The target is a co-chaperone DjlA N-terminal domain-containing protein from a Verrucomicrobiota bacterium.

Target sequence, possibly one domain of the protein: MNISNLSEPQRQALLDLLVLGMYSDSKLTLAEDASVQSVLDTFKLESDYERDKYLDASVARVREQAQTADAARAYAVTLAKRFASAEHKRAVYDTLERVLASDDGVSARERGLLSVVKEVFRI

Starting nanobody, numbered sequentially along the chain: QVQLVESGGGLVQAGGSLRLSCAASGLDESINSMGWFRQAPGKEREFVAAIRSDGSTNYADSVKGRFTISRDNSKNTQYLQMNSLKPEDTAVYYCAASRFSSLRLLSGVDYWGQGTQVTVSS

Modelled complex:
Amino acid sequence: MNISNLSEPQRQALLDLLVLGMYSDSKLTLAEDASVQSVLDTFKLESDYERDKYLDASVARVREQAQTADAARAYAVTLAKRFASAEHKRAVYDTLERVLASDDGVSARERGLLSVVKEVFRI
Amino acid sequence: QVQLVESGGGLVQAGGSLRLSCAASGLDESINSMGWFRQAPGKEREFVAAIRSDGSTNYADSVKGRFTISRDNSKNTQYLQMNSLKPEDTAVYYCAASRFSSLRLLSGVDYWGQGTQVTVSS
């Protein structure tokens, strides 16, 4: 995983992008999703309590920032712009694509999110 | 439009039992989990127990083995059977419902009840 050296704002941005993509599904299981937990492992959060608090903060931000489809798209652009290096952009996009496509395919909303991020990253 | 109404709280001596009920109305098909949180004075609201639409359950470590969550789908009512109560269980207990299948996160709760007081005396 090439995401182990992200800054704190970048880790939060990656997590918020994941939550945005998964939020459209009414059966979201963030705390139990093995792929989400694998991403959280790279953040060196030492206890289940710290992991839950970190993820809870992300859900809170996404609920606040993405109340409409237009707001969600704008928030995704803002989050994507926190990544600068080509190496980080590639690693983040690959992570998003892998986690969001872990179900029976990728929803239209998830494809839209990936497209926005890809456009901002210019990849 | 969604209402969650708790009942069954009260005063009980340590070692005793209580059964909380949460009657739900106005729920739609997007709700995938229901459960209970509690808040003691001066503390953060904390997860207690959850039951998902598929019937699976999970519990906070502090209540595991003593509390049992169940649901009667015909009455849109969930229950929390609380046995072997300790003074540390004293709190306001809140019914919660969520579109998320994981109810452990406070920010994932879509609907809250008004709360019912449970007091466990020594």

All structures and binding effects described here are predicted by computation, not measured in a laboratory.

The first step, S101Q + S102I + G108L, changes the binder's CDR3 loop. Ser101 hydrogen-bonds to the backbone of target Leu28, Ser102 has no steady contact, and Gly108 only grazes target Asp56 and Val59. The combination is predicted to boost binding and becomes the best design so far. Gln101 reaches the backbone of target Leu30, Ile102 rests against Leu30 and Asp33, and Leu108 meets Val59. The larger side chains probably fill space that was empty, though their separate contributions are unknown.

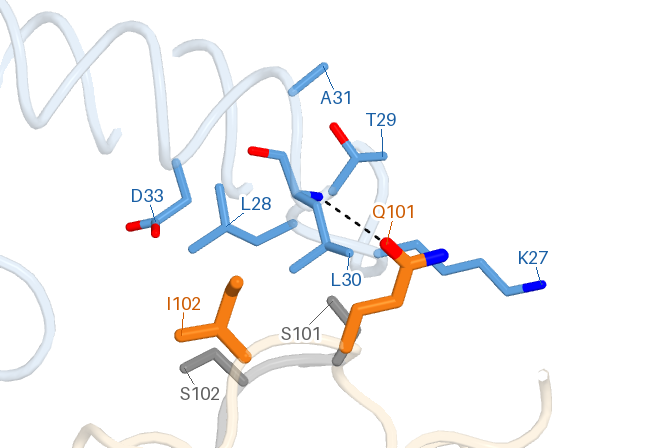
S101Q + S102I near target Leu28, Leu30 and Asp33, with old side chains gray, new ones orange and target residues blue. Dashes in these pictures mark polar contacts in a single prediction; some don't hold up in repeat predictions, and the text doesn't count them.

Next comes F100Y + Q101K + I102T, which alters two of those new residues along with Phe100, a ring lying against target Tyr23, Ser26, Lys27 and Leu28. The modelled interaction gets weaker. Tyr100 keeps only the Tyr23 and Leu28 contacts, Lys101 leans on target Thr29, and Thr102 hydrogen-bonds to the Leu28 backbone. All three contribute nothing at target Leu30, and losing the hydrogen bond and packing there may explain the decline.

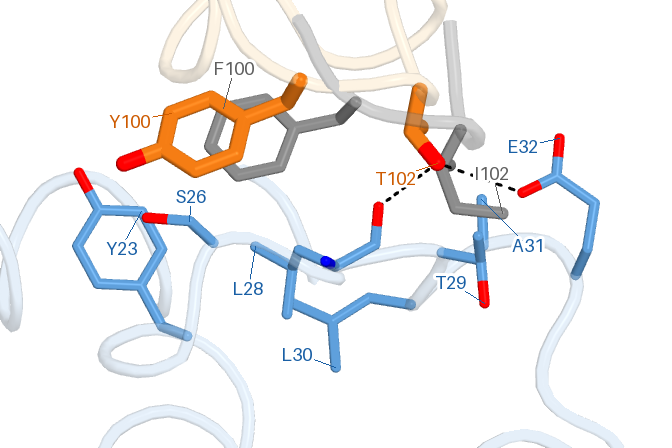
F100Y + I102T beside target Tyr23, Ser26, Leu28 and Leu30.

F100L + Q101Y + S107Y again replaces the binder's Phe100 and Gln101, this time with Ser107, which hydrogen-bonds to target Asp56, touches Val59 and uses its backbone to bond with Asp56 and Arg63. The set is predicted to be strongly deleterious. No reliable binding arrangement emerges, so there are no new contacts to read. One possibility is that tyrosine is too large for a site where serine sits close against a target helix.

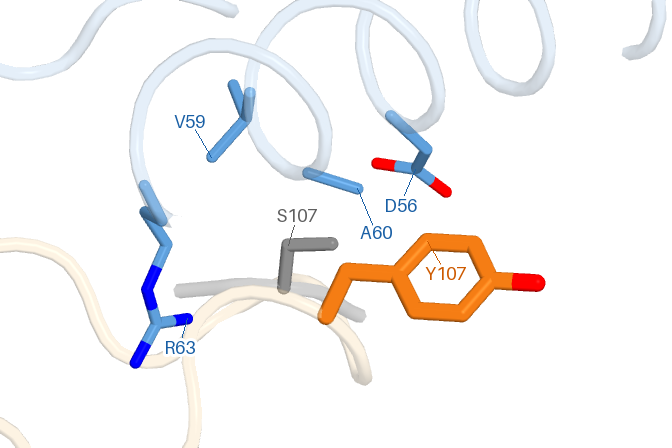
S107Y with target Asp56, Val59, Ala60 and Arg63.

In F100I + I102L + S107F, the binder exchanges the ring beside target Leu28, the isoleucine on Leu30 and Asp33, and the serine bonded to Asp56. Predicted binding falls sharply, and the nanobody again finds no dependable position. Phenylalanine adds bulk at 107 and has no hydroxyl for the aspartate, although the other two substitutions may also matter.

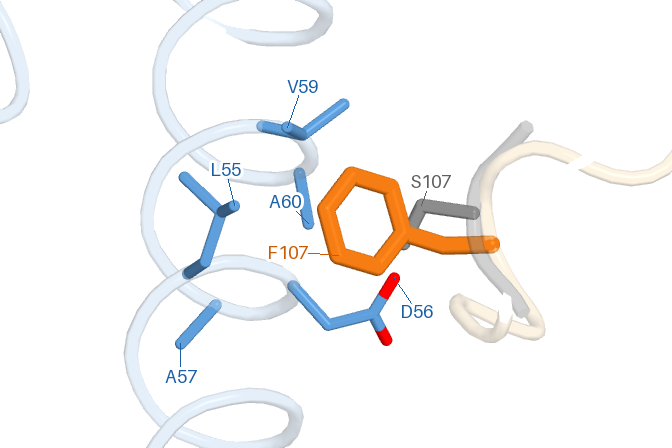
S107F laid onto the earlier design's pose, near target Asp56, Val59 and Ala60.

I102R + S107F leaves binder Phe100 alone, changing only the residue on target Leu30 and Asp33 and the one bonded to Asp56. This pair is also predicted to diminish binding greatly, with no convincing complex. Keeping Phe100 is therefore not enough, and suspicion of the change at 107 grows.

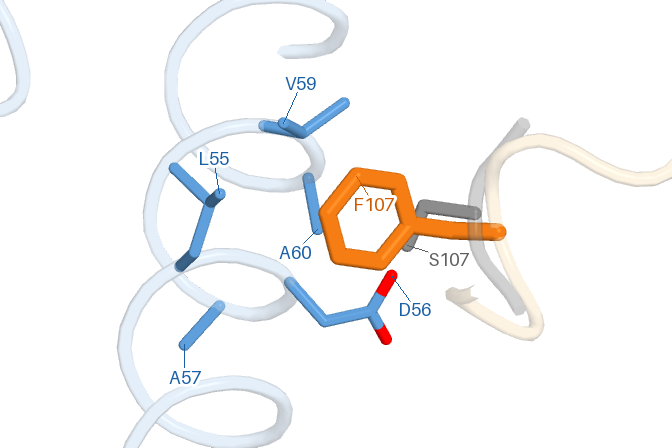
S107F superimposed on the earlier design's pose, alongside target Leu55, Asp56 and Val59.

The step I102Y + L106H + S107D changes the same two positions plus binder Leu106, whose backbone hydrogen-bonds to target Asp56. The modelled interaction becomes much weaker, and its geometry is uncertain. Aspartate at 107 is fairly small, but it would put a negative charge beside Asp56. Repulsion is a plausible cause, as is crowding from the two new rings.

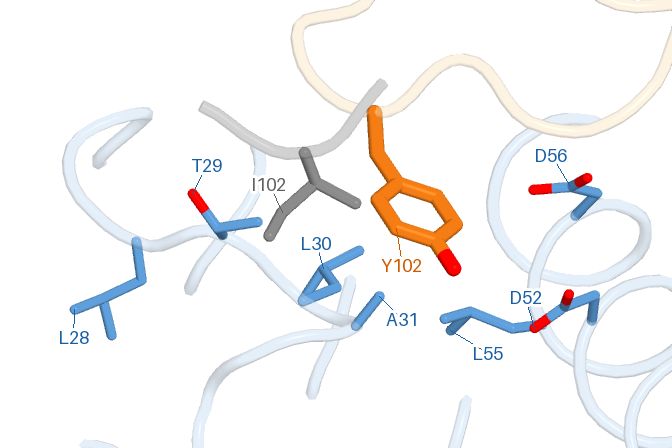
I102Y among target residues including Leu28, Thr29 and Leu30.

Q101I + L105K + L108W replaces the binder's glutamine bonded to target Leu30, Leu105 lying across target Asp52, Leu55 and Asp56, and Leu108 on Val59. The result is predicted to be highly deleterious, with no trustworthy placement of the binder. Isoleucine cannot form glutamine's side-chain hydrogen bond. Lysine might seem to suit the two aspartates, but it could be a poor partner for the nonpolar Leu55.

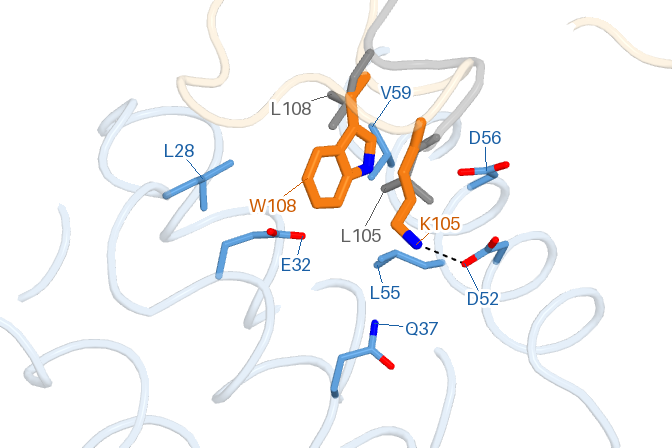
L105K + L108W near target Leu28, Asp52, Leu55, Asp56 and Val59.

R52N + F100H pairs a change at CDR2 Arg52, which rests on target Leu30, with one at the phenylalanine against the target loop around Leu28. The modelled interaction gets stronger, making this the best design so far. Asn52 keeps the Leu30 contact, and binder Asp54 joins it. His100 still packs against Leu28 and now hydrogen-bonds to its backbone too. A compact ring with polar nitrogens seems well suited to a loop offering both a leucine and accessible backbone, but the gain belongs to the pair.

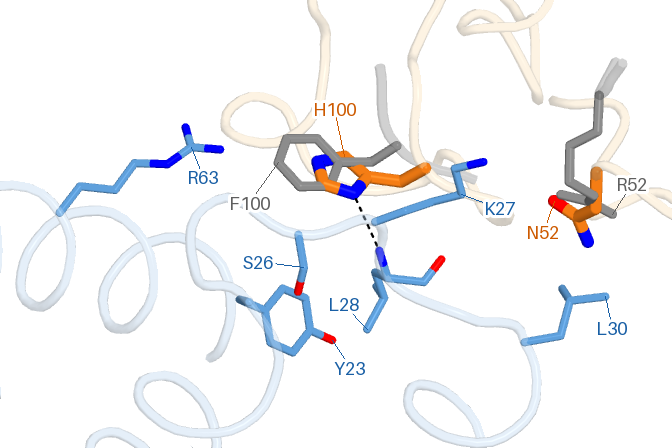
R52N + F100H with target Tyr23, Ser26, Lys27, Leu28 and Leu30.

From this design, R99G + L105W + S107G removes binder Arg99, which lies near the like-charged target Arg63, and changes Leu105 on target Leu55 and Ser107 at Asp56. It is predicted to diminish binding severely, and no credible complex forms. Any relief of repulsion appears to be outweighed. Tryptophan may crowd the helix, while glycine loses the serine hydroxyl and loosens the loop, so small size alone may not suffice at 107.

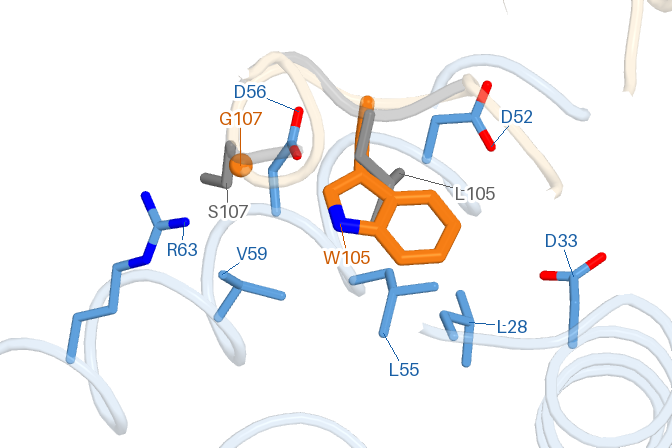
L105W + S107G near target Asp52, Leu55, Asp56 and Val59.

H100Y + I102V + R104K alters the binder's histidine at target Leu28, its isoleucine now touching Leu28 and Asp33, and Arg104, which forms salt bridges with target Asp48 and Asp52. Though conservative in kind, the substitutions are predicted to be strongly deleterious. Tyr100 contacts Tyr23 and Leu28 without the backbone hydrogen bond, Val102 hardly reaches Leu28, and Lys104 bridges only to Asp52. Each gives up an interaction, and the losses probably add up.

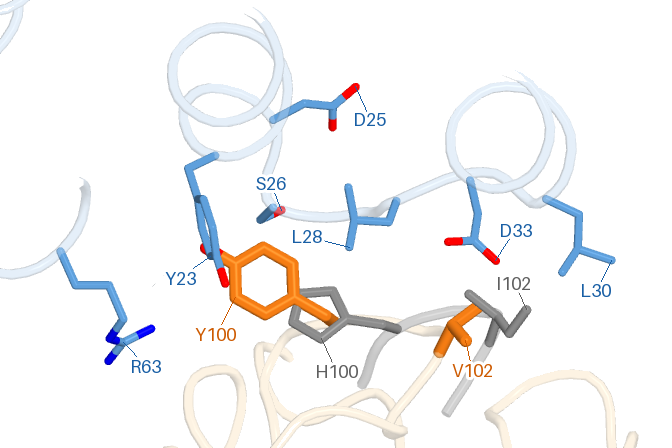
H100Y + I102V beside target Tyr23, Leu28, Leu30 and Asp33.

N32D + D54G works outside CDR3. Asn32 in CDR1 just brushes target Lys27, while Asp54 in CDR2 lies against target Leu30. The step is predicted to be neutral, and the best design so far stays unchanged. Asp32 gains a salt bridge to Lys27, but binder positions 52 and 54 both lose their packing on Leu30, and the Leu106 backbone loses its bond to target Asp56. Gains and losses may roughly cancel.

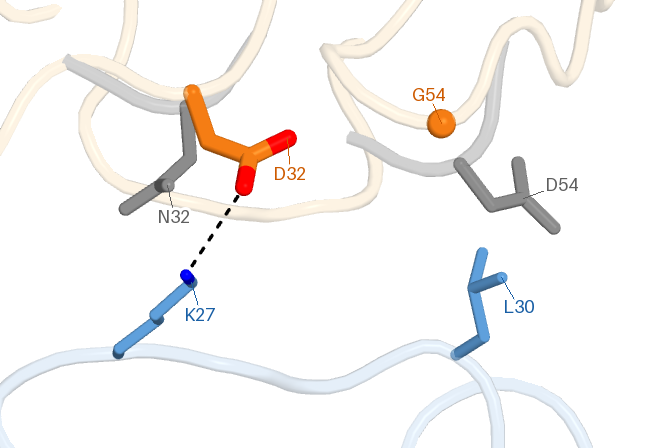
N32D + D54G with target Lys27 and Leu30.

N52H + D54E + I102W enlarges both CDR2 residues on target Leu30 and the CDR3 isoleucine on Leu28 and Asp33. The modelled interaction gets far weaker. Neither His52 nor Glu54 holds a steady contact, Trp102 only skims Leu28, and the unchanged binder Gln101 loses its hydrogen bonds to Leu28 and Leu30. The added bulk seems to push the binder away from this target loop.

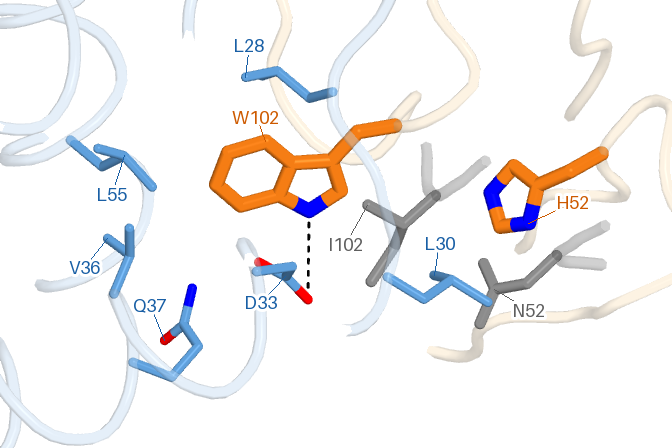
N52H + I102W near target Leu28, Leu30 and Asp33.

Q101T + I102R changes that isoleucine together with binder Gln101, which lies along target Lys27, Thr29 and Leu30 and hydrogen-bonds to the backbone at Leu28 and Leu30. The pair is predicted to diminish binding. Arg102 touches Leu30 and makes a salt bridge with Asp33, but Thr101 has only a hydrogen bond to the Leu28 backbone. The new charge pair apparently cannot replace glutamine's broad hold. Arg102 does allow a complex here, which points further toward Phe107 as the problem in I102R + S107F.

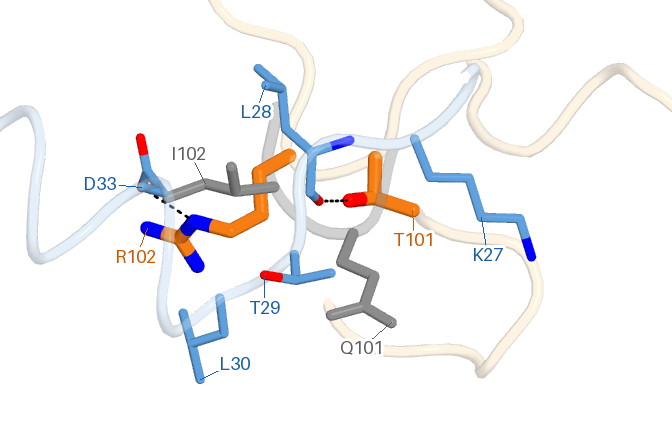
Q101T + I102R along target Lys27 to Leu30, with Asp33.

In S53W + H100Y + L108M, binder Ser53 starts out barely in contact with target Leu30, His100 is bonded to Leu28, and Leu108 now rests on target Tyr23. The step is predicted to be deleterious. Trp53 finds no stable partner, Tyr100 packs only against Tyr23, and Met108 merely grazes Leu28 and Arg63. Tyrosine once more lacks histidine's backbone hydrogen bond, a likely part of the cost.

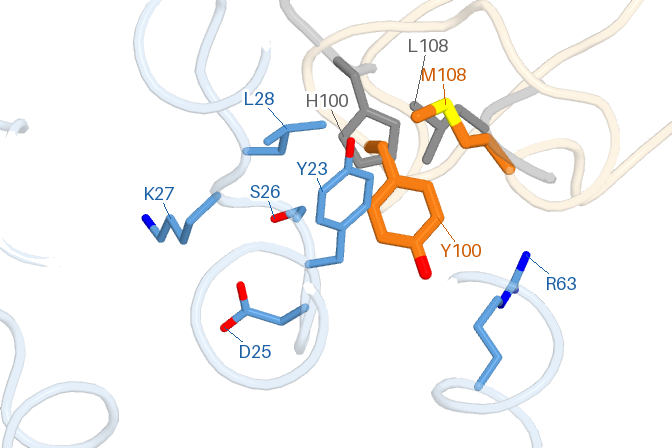
H100Y + L108M near target Tyr23, Leu28 and Arg63.

N32D + D54G + L106P revisits the binder residues beside target Lys27 and Leu30 and also replaces Leu106, whose backbone bonds to target Asp56. The combination is predicted to be beneficial and becomes the best design so far. Asp32 bridges to Lys27, Gly54 has no steady contact, and Pro106 packs against Asp56. Binder Glu44 and Arg104 regain salt bridges to target Lys53 and Asp33, respectively. Since N32D + D54G alone is predicted to be neutral, proline makes the difference in this setting. It cannot donate a backbone hydrogen bond, but its ring may hold CDR3 in a shape that fits the helix.

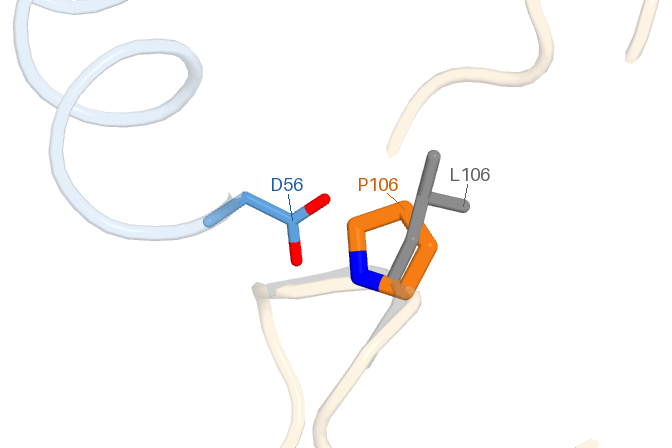
L106P beside target Asp56.

N52I + H100I + V109E changes binder Asn52 and Val109, which lightly touch target Leu30 and Arg63, respectively, and His100, now bonded to the backbone of both Ser26 and Leu28. Predicted binding drops steeply, leaving no well-defined complex. Isoleucine at 100 can make neither side-chain hydrogen bond, which may matter more than any attraction between Glu109 and target Arg63.

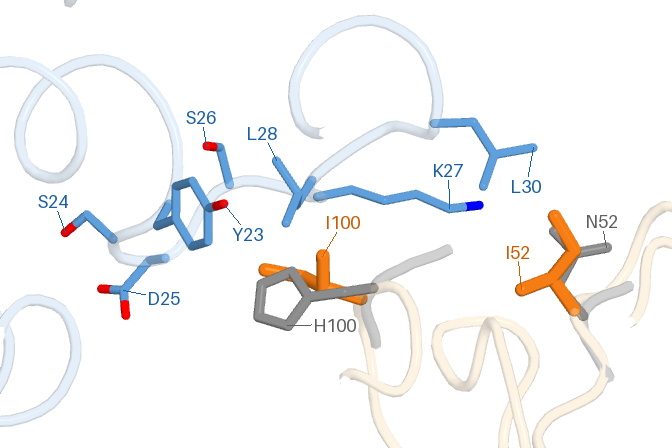
N52I + H100I laid onto the earlier design's pose, near target Ser26, Leu28 and Leu30.

R99D + H100W replaces the same histidine and reverses the charge of binder Arg99, now in faint contact with target Asp25, Ser26 and Lys27. The modelled interaction is much weaker. Asp99 scarcely touches Tyr23, and Trp100 packs against Tyr23 and Leu28 without histidine's hydrogen bonds. Binder Gln101 also loses its bonds to Leu28 and Leu30, suggesting that the larger ring, the charge reversal or both shift the loop out of register.

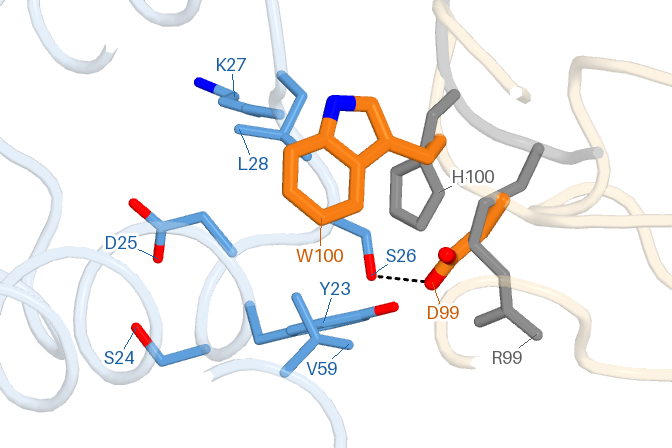
R99D + H100W beside target Tyr23, Asp25, Ser26, Lys27 and Leu28.

R99Y + L105V + L108F changes that lightly engaged arginine, the binder's leucine across target Asp52, Leu55 and Asp56, and its leucine on Tyr23. The set is predicted to diminish binding. Tyr99 only brushes Lys27, Val105 keeps leucine's partners, and Phe108 spreads over Tyr23, Leu28, Leu55 and Val59. Elsewhere, binder Arg104 and Glu44 lose their salt bridges to target Asp52 and Lys53, respectively. Wider nonpolar contact may come at the expense of these pairs, though the contacts do not settle the cause.

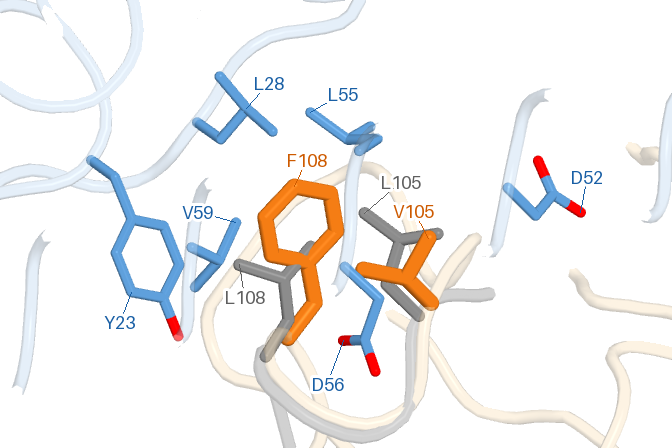
L105V + L108F among target Tyr23, Leu28, Asp52, Leu55, Asp56 and Val59.

The best design overall carries N32D + R52N + D54G + F100H + S101Q + S102I + L106P + G108L. It is predicted to bind much more strongly than the starting nanobody, with moderate confidence in the modelled interface.

Final sequence: QVQLVESGGGLVQAGGSLRLSCAASGLDESIDSMGWFRQAPGKEREFVAAINSGGSTNYADSVKGRFTISRDNSKNTQYLQMNSLKPEDTAVYYCAASRHQILRLPSLVDYWGQGTQVTVSS

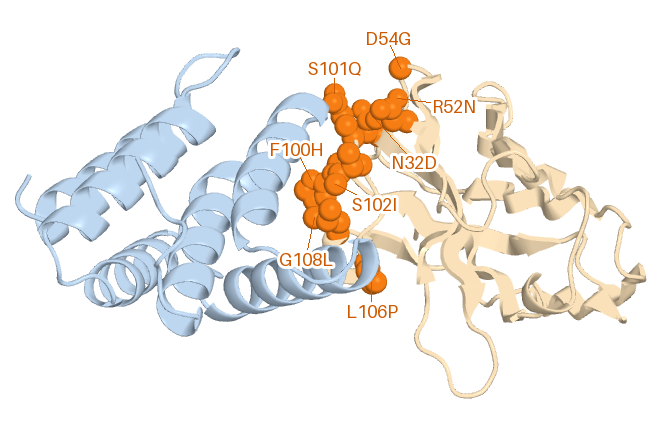
The whole final complex, with the target pale blue, the binder pale orange and side chains that differ from the start as orange spheres.

The predictions favor a binder whose CDR3 holds both the target loop from Ser26 to Leu30 and the helix from Asp52 to Arg63. At the loop, they favor histidine at binder position 100 and glutamine at 101 for hydrogen bonds to the target backbone, followed by a branched, nonpolar isoleucine at 102. Toward the helix, they favor arginine at 104 for target Asp33 and Asp52, leucine at 105 for Leu55, rigid proline at 106, and serine at 107, small and able to bond with Asp56. Leucine at 108 covers target Tyr23. Binder Asp32 and Glu44 pair with target Lys27 and Lys53 at the edges, though neither has a predicted benefit shown on its own.

The predictions disfavor replacing binder Ser107 or Gln101, putting tyrosine, tryptophan or an aliphatic residue at 100, and adding large rings at 102 or 105. These lessons come from combined substitutions and are tendencies rather than single-residue rules. Across them, extra bulk or a new salt bridge is not predicted to make up for losing the hydrogen bonds to the target's loop backbone and Asp56 made by binder residues 100, 101 and 107.